Minibinder mutations against the gliding motility lipoprotein GldH

The target was GldH, a gliding motility lipoprotein from a Bacteroidales bacterium; the sequence used may be one domain of it. Its site comprised strand residues Met80, Ala82, Ile91 to Thr95 and Tyr124, with neighbouring loops carrying Arg37, Gln38 and Leu126 to Gln128.

Target sequence: MKKWIYFIVLSCLCCACHHRESIYHQYRHLPQQTWHRQDSLSFDIRIEPHLAAKYQHQAVCYRWQLEEDGWRHYPYQNLMVAVESHCDSVIYRDTIDLMQKGNLPAPCPFRLSADKFPYKVVVYHLMQDESLINLHRLGLEITIQ

Starting binder, 76 residues: MKIYKPKSEEEVLEYIKEYGEAEVKKEKGYTEYRVKADKDSSELLRDIMILLYWFFGPFRSIVYKEDGYWHIIFEA

Backbone model:
């Protein structure tokens, strides 16, 4: 008995299996909902040992969550930022638009347990205005590719 | 530091030289800026990277320090 019980259980497991594993997820809050150009947002990357072992050598992706103030909108259609991945003495820098829709699929050259995996990610905005308003926080999520 | 939008590649290099000795080398498909600075300040490196972005637009780069020089390498 029965096979249909197996199908119900398997269907639940398949839905869970389609979910990407998140190995890091942190936010940095912007005081007074303002992002000043001199205020780099720094994410110290710490991966739990059991996740590092489970997904050893697998490629990762960055996912970004930009949250606006609850009452006011960020007034521009673009938010260009530099993303610096600090690996030992080498910095890999990319430029992305946080307002671009969809997953920002910057090809991340990093694999877990490699010597070149970043220990820190630094983000600063590249807009011409020194201060950007109506921004609550920025999230960085690192997922398994 | 005051950061202006450069109007020419010569102006970019002149701005970078305010931090220290600097030069640019262009290869087929790649540009390298070498900046010799006495300081190892992340704020100064950030300002240089912002200046490069304002002139060259979005780019991916590798940055490292060797023999007292910052090396900033990108496709342009």
């Amino acid at each position: 008995m029965k096979k249909w019980i197996y199908f119900i259980v398997l269907s639940c497991l398949c839905c869970a299996c389609h979910h990407r594993e998140s190995i890091y997820h942190q936010y940095r809050h912007l005081p007074q909902q303002t992002w000043h150009r001199q205020d780099s947002l720094s994410f110290d990357i710490r991966i739990e040992p059991h996740l590092a072992a489970k997904y050893q050598h697998q490629a990762v992706c960055y996912r970004w969550q930009l949250e606006e103030d609850g009452w006011r909108h960020y007034p521009y259609q673009n938010l260009m930022v530099a993303v610096e991945s600090h690996c030992d003495s080498v910095i890999y820098r990319d430029t992305i638009d946080l307002m671009q829709k969809g997953n920002l699929p910057a090809p991340c050259p990093f694999r877990l347990s490699a010597d070149k995996f970043p220990y820190k990610v630094v983000v600063y905005h590249l807009m011409q205005d020194e201060s950007l308003i109506n921004l609550h926080r920025l999230g960085l999520e690192i997922t398994i590719q | 530091m005051k950061i202006y939008k450069p109007k020419s590649e010569e102006e970019v290099l002149e701005y970078i030289k305010e931090y220290g000795e600097a030069e640019v080398k262009k290869e087929k498909g790649y540009t390298e800026y070498r900046v010799k600075a006495d300081k190892d300040s992340s704020e100064l490196l950030r300002d240089i990277m912002i200046l490069l972005y304002w002139f060259f637009g979005p780019f991916r780069s590798i940055v490292y320090k060797e023999d007292g020089y910052w090396h900033i390498i990108f496709e342009a």

The binder's second helix lay across this site, and its third strand paired with the target's strand at Ile91 and Arg93. All structures were computed, and each binding outcome was judged from the modelled interface, with nothing measured. Every step mutated the running best, initially the starting binder, and was compared with it.

Step 1. Methionine in place of Phe59 and proline in place of Arg60 gave a much poorer predicted binder. Loop residue 59 lost its backbone hydrogen bond to target Thr95, and strand residue 60 its salt bridge to target Asp94. Proline lacks a backbone NH and may have distorted the strand's start.

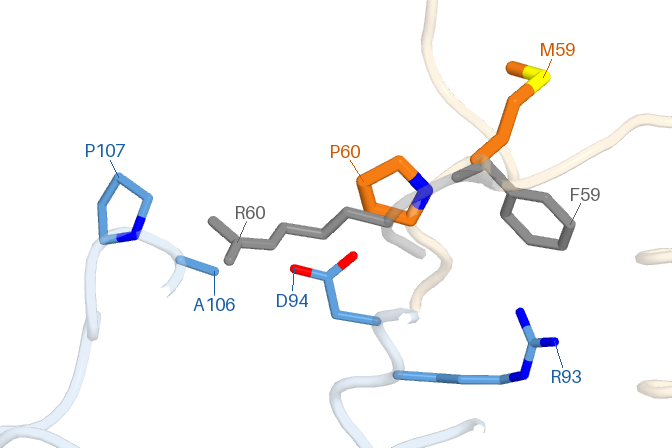
Pro60 and Met59 near target Arg93 and Asp94, with old side chains gray, new ones orange and target residues blue. Dashes in these pictures mark polar contacts in a single prediction; only those that persist from model to model count as bonds in the text.

Step 2. Tryptophan in place of Met49, in the helix, was predicted to be beneficial and became the running best. Methionine had packed against target Arg93; the larger ring also reached target Tyr124, plausibly covering more of the site. Binder Ser61 gained another hydrogen bond to Arg93.

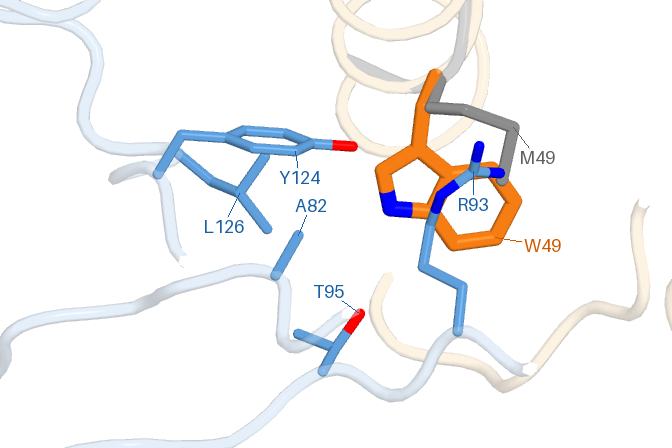
Tryptophan in place of Met49, with target Ala82, Arg93 and Tyr124.

Step 3. Phenylalanine in place of Trp49, aspartate in place of Pro58 and methionine in place of Arg60 were together predicted to be deleterious. Phe49 added contacts with target Ala82 and Leu126. However, Asp58 brought negative charge near target Asp94 just as Arg60's salt bridge disappeared, a likely cost. Hydrogen bonds from binder Phe59 and Ser61 also went.

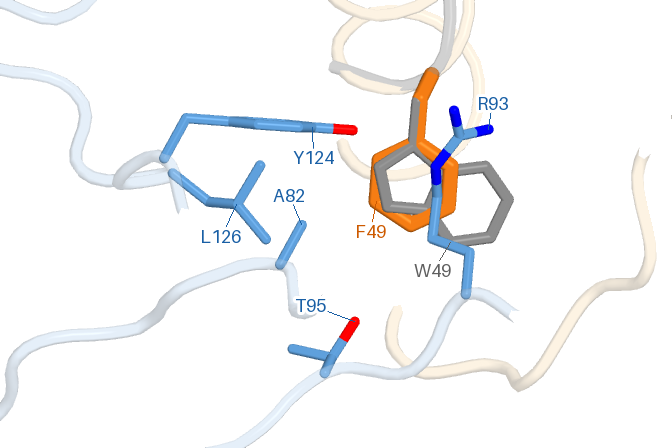
Phenylalanine in place of Trp49, with target Ala82, Arg93, Tyr124 and Leu126.

Step 4. With valine in place of Leu45 and tyrosine in place of Arg60, the design was a far poorer predicted binder. It could not be placed reliably on the target. Leu45 had only grazed target Arg93, but valine suits helices less well, and tyrosine could not reproduce the salt bridge to target Asp94. Either might have mattered.

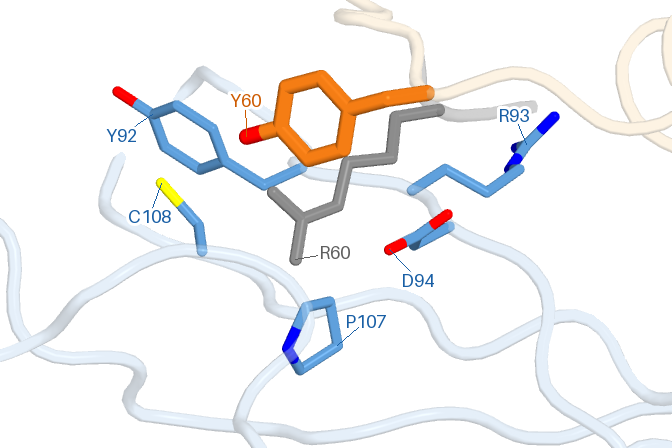
Tyrosine in place of Arg60, with target Tyr92, Arg93 and Asp94.

Step 5. Glutamate in place of Tyr53 plus histidine in place of Ile62 was predicted to be strongly deleterious. No dependable binding arrangement emerged. Tyr53 had rested on target Thr95 and Leu126, and Ile62 on target Tyr92, so both mutations put more polar groups at packing positions.

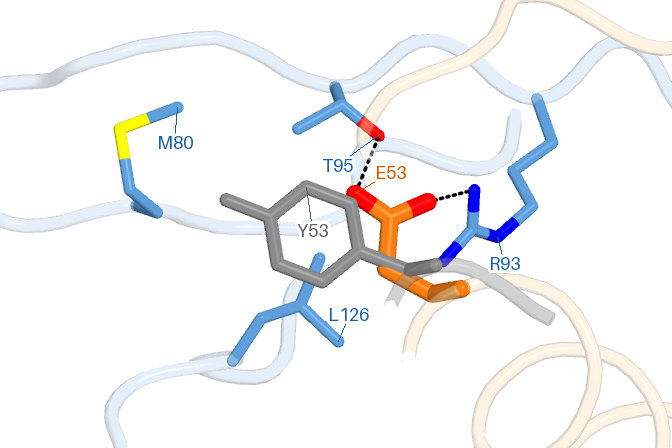
Glutamate in place of Tyr53, with target Met80, Thr95 and Leu126.

Step 6. Tyrosine in place of Trp49, isoleucine in place of Arg60 and tryptophan in place of Val63 made a much poorer predicted binder. Its position was uncertain. Val63 had paired its backbone with target Ile91, where tryptophan may have been too bulky, though the changes facing target Arg93 and Asp94 could not be separated from it.

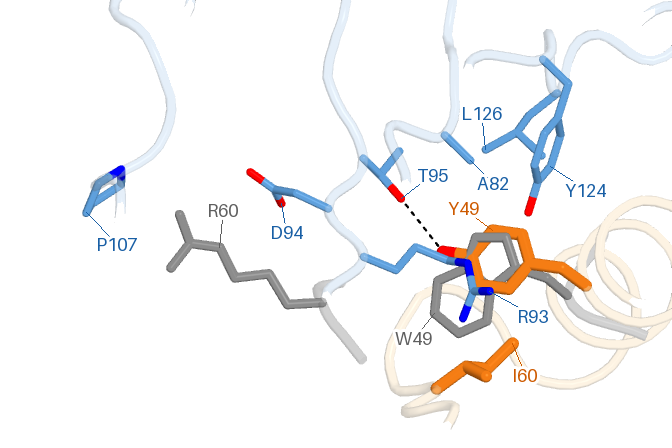
Tyr49 and Ile60, with target Arg93, Asp94 and Tyr124.

Step 7. Lysine in place of Arg46, phenylalanine in place of Trp49, tyrosine in place of Trp54 and methionine in place of Ile62 were jointly predicted to be highly deleterious. Lys46 added hydrogen bonds to target Arg37 and Ser40, and Met62 reached target Val90. Phe49, however, lost target Tyr124. Tyr54 bonded to the target's backbone at Met127 instead of Leu126 and no longer packed against Arg37 and Gln128. The lost ring packing may have outweighed the gains.

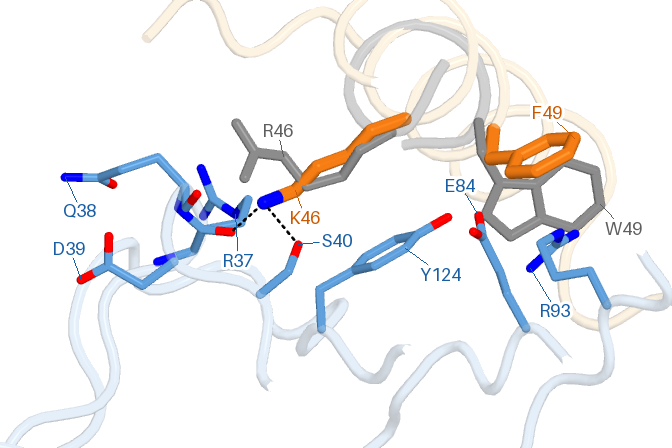
Lys46 and Phe49, with target Arg37, Gln38, Ser40, Arg93 and Tyr124.

Step 8. A far poorer predicted binder came from tyrosine in place of Leu45, leucine in place of Phe59, histidine in place of Arg60 and aspartate in place of Ser61. The model found no convincing placement. Ser61 had paired with target Arg93; aspartate, despite its complementary charge, is a poor strand former and may have disturbed that pairing.

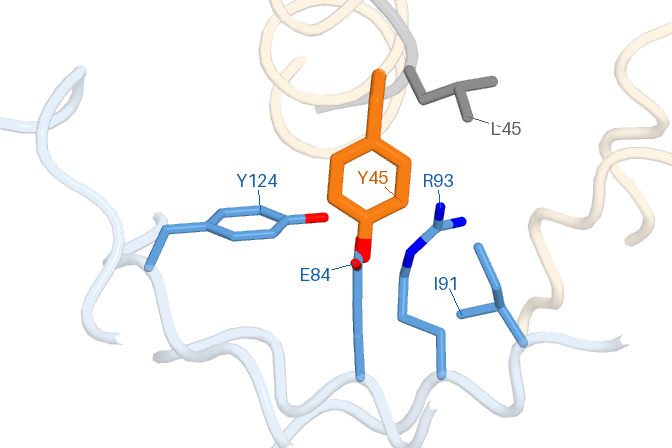
Tyrosine in place of Leu45, laid onto the earlier design's pose, with target Ile91, Arg93 and Tyr124.

Step 9. Valine in place of Trp49, tyrosine in place of Arg60, glutamate in place of Ser61 and phenylalanine in place of Tyr64 were predicted to be severely deleterious as a set. Docking was again unreliable. Valine was probably too short to span target Arg93 and Tyr124, but the three strand mutations could equally have contributed.

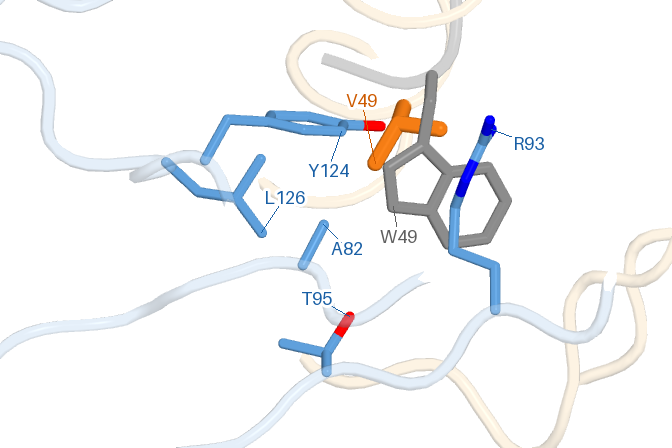
Valine in place of Trp49, with target Ala82, Arg93 and Tyr124.

Step 10. Leucine in place of Trp49 and alanine in place of Ser61 produced a better predicted binder, which was carried forward. Leu49 touched target Arg93 but not Tyr124, and Ala61 kept only the backbone pairing with Arg93. Binder Phe59 now packed on Arg93, while Trp54 lost its hydrogen bond to target Leu126. These contacts did not readily explain the gain.

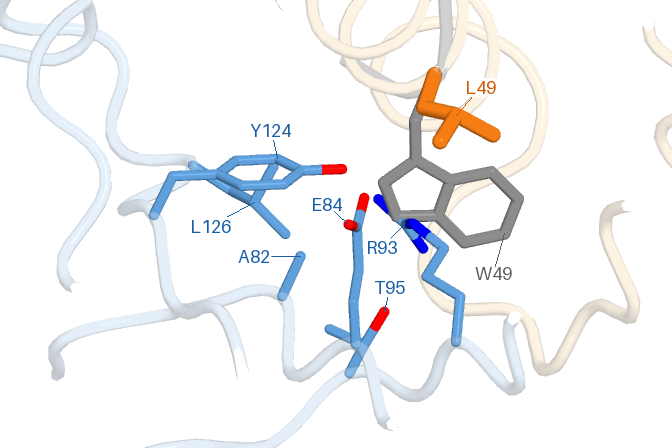
Leucine in place of Trp49, with target Ala82, Arg93 and Tyr124.

Step 11. Proline in place of Tyr4 and tyrosine in place of Phe74 were predicted to be deleterious. Neither position, in a loop and the fourth strand respectively, steadily touched the target before or after. Binder Phe59 lost its packing on target Arg93, suggesting an indirect effect through the fold.

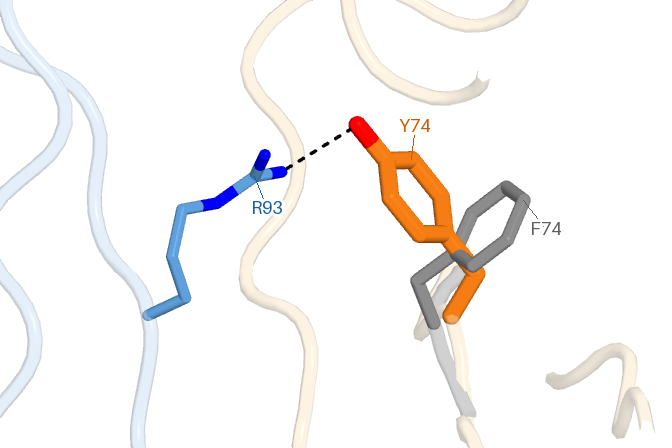
Tyrosine in place of Phe74, with target Arg93.

Step 12. Methionine in place of Leu45, isoleucine in place of Arg46, leucine in place of Ile50 and tyrosine in place of Arg60 yielded a much poorer predicted binder. No trustworthy complex formed. Among several possible causes, the new side chains could supply neither Arg46's hydrogen bond to the backbone of target Gln38 nor Arg60's salt bridge.

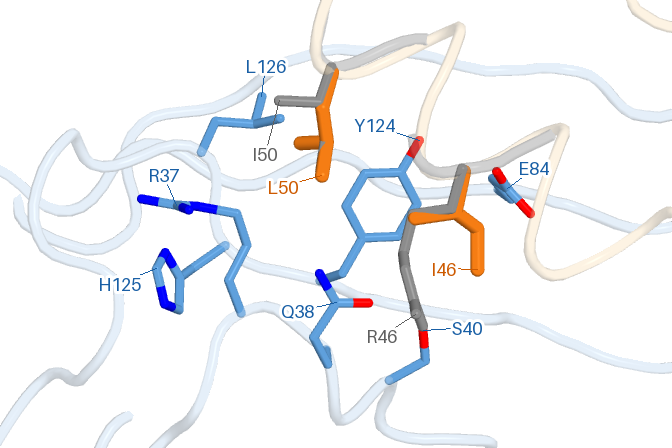
Ile46 and Leu50, laid onto the earlier design's pose, with target Arg37, Gln38 and Tyr124.

Step 13. Histidine in place of Leu49, methionine in place of Phe59 and glutamine in place of Ala61 were predicted to be beneficial, giving a new running best. His49 added packing on target Ala82 and Tyr124 and a hydrogen bond to the latter. Gln61 packed against and hydrogen-bonded to target Arg93, which also gained contacts from binder Leu45 and Val63. This enclosure of Arg93 may have offset Met59's looser contact, the loss of Arg60's salt bridge and Ile50's separation from Tyr124.

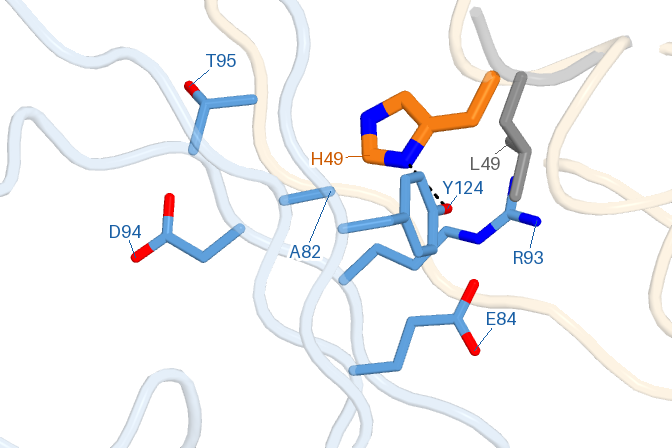
Histidine in place of Leu49, with target Ala82, Arg93 and Tyr124.

Step 14. Tyrosine in place of Leu45 with isoleucine in place of Tyr53 left a far poorer predicted binder. The binder shifted. Tyr45 packed on target Arg93 without the former backbone hydrogen bond, and Ile53 lost target Met80 and Leu126. Helix residues Arg46, His49 and Ile50 also shed contacts, which the restored Arg60 salt bridge apparently could not make up for.

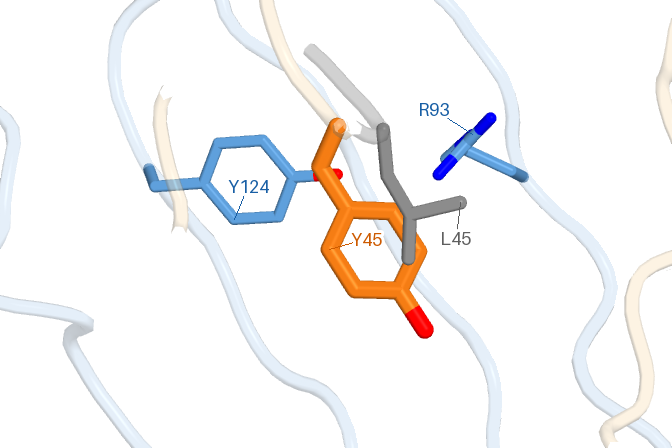
Tyrosine in place of Leu45, with the old binder laid onto the new pose, beside target Arg93 and Tyr124.

Step 15. Histidine in place of Leu45 and tyrosine in place of Ile62 were predicted to be strongly deleterious. His45 still hydrogen-bonded to target Arg93, though no longer through its backbone, and Tyr62 still packed on target Tyr92. Binder Arg46 reached target Arg37 and Arg60 regained its salt bridge, so the contacts left this large drop unexplained.

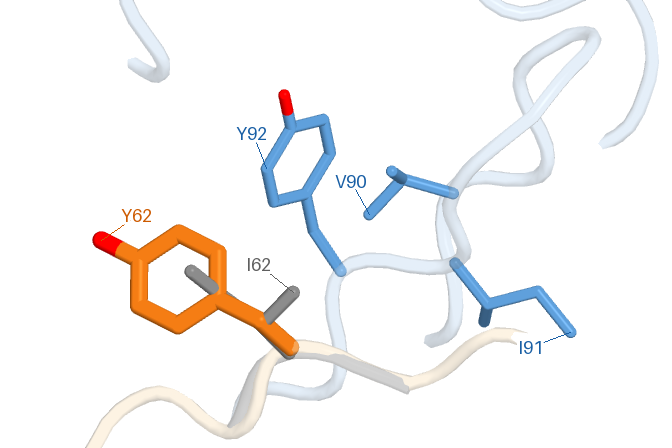
Tyrosine in place of Ile62, with target Val90, Ile91 and Tyr92.

Step 16. Leucine in place of Arg46, valine in place of Ile50, aspartate in place of Gln61 and tryptophan in place of Tyr64 gave a much poorer predicted binder. Its placement was unresolved. Giving up Arg46's hydrogen bond to target Gln38 and Gln61's reach along target Arg93 were both plausible causes.

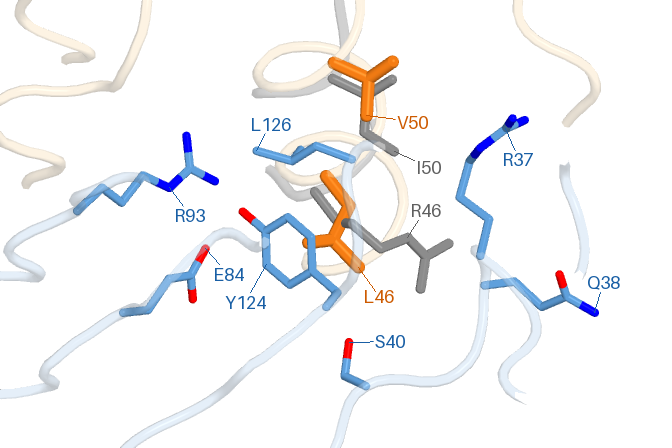
Leu46 and Val50, laid onto the earlier design's pose, with target Arg37, Gln38 and Tyr124.

Step 17. Methionine in place of His49, valine in place of Ile50, isoleucine in place of Arg60 and phenylalanine in place of Tyr64 made a better predicted binder, adopted as the running best. Met49 kept the packing on target Ala82, Arg93 and Tyr124 without the hydrogen bond, and Val50 still met target Arg37. Ile60 and Phe64 only brushed the target. Binder Met59 gained backbone hydrogen bonds to target Thr95, extending the strand pairing, perhaps helped by strand-favoring isoleucine next door. Arg60 had already lacked its salt bridge, so replacing it may have cost little.

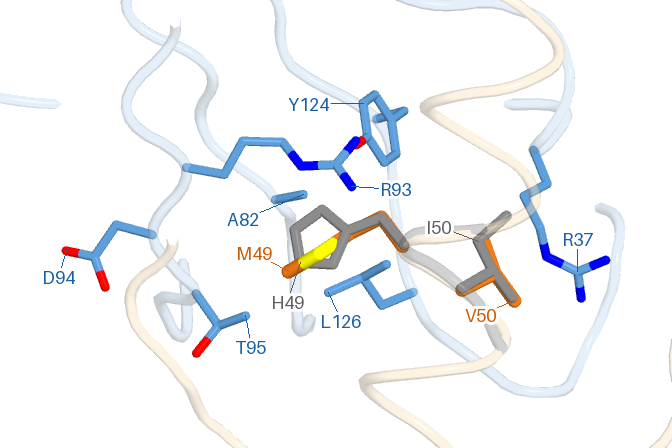
Met49 and Val50, with target Arg37, Ala82, Arg93 and Tyr124.

Step 18. Phenylalanine in place of Gln61 and valine in place of Ile72 were predicted to be highly deleterious. The complex could not be modelled with confidence. Ile72, in the fourth strand, had scarcely reached target Arg93, whereas Gln61 had engaged it closely. A bulky ring may have crowded Arg93, although altered packing within the binder was also possible.

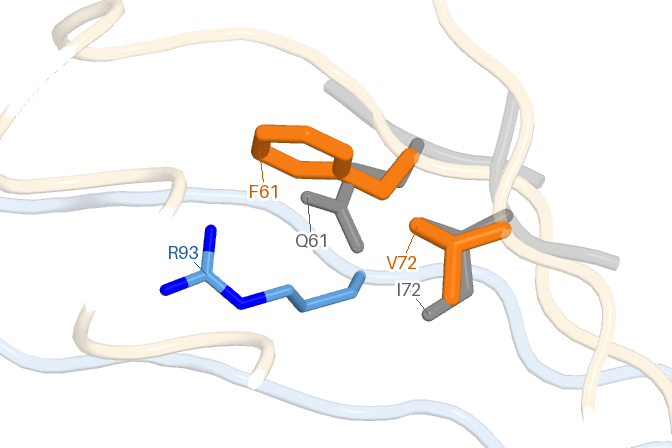
Phe61 and Val72, with target Arg93.

The design from step 17 was the best overall, a far better predicted binder than the start, with a confidently modelled interface. It differed by Val50, Met59, Ile60, Gln61 and Phe64; position 49 had returned to methionine.

Final binder: MKIYKPKSEEEVLEYIKEYGEAEVKKEKGYTEYRVKADKDSSELLRDIMVLLYWFFGPMIQIVFKEDGYWHIIFEA

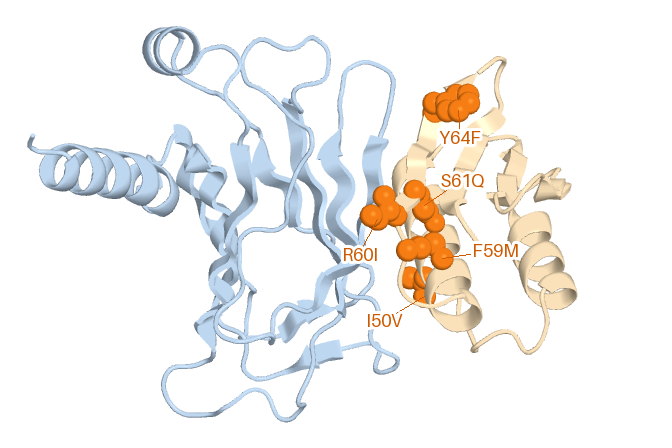
The final complex, target pale blue and binder pale orange, with side chains that differ from the start as orange spheres.

The predictions favored backbone pairing from binder positions 59, 61 and 63 to target Thr95, Arg93 and Ile91, with Ile62 on target Tyr92 and binder Trp70 on Ile91. Target Arg93 was central. Opposite it, position 61 accepted serine, alanine or glutamine, and position 49 a side chain that packs well: methionine, tryptophan, leucine or histidine. Along the helix, the favored residues were Leu45, Arg46 bonding to target Gln38, isoleucine or valine at 50 against target Arg37, Tyr53 over target Met80 and Leu126, and Trp54 against target Arg37 and Gln128. The salt bridge to target Asp94 was dispensable in the later designs.

The predictions disfavored acidic or aromatic residues at binder position 61, proline or tyrosine at 60, aspartate at 58, and every replacement tried for Leu45, Arg46, Tyr53, Trp54, Ile62 or Val63. Each of these came with other mutations, so their individual costs remained inferences.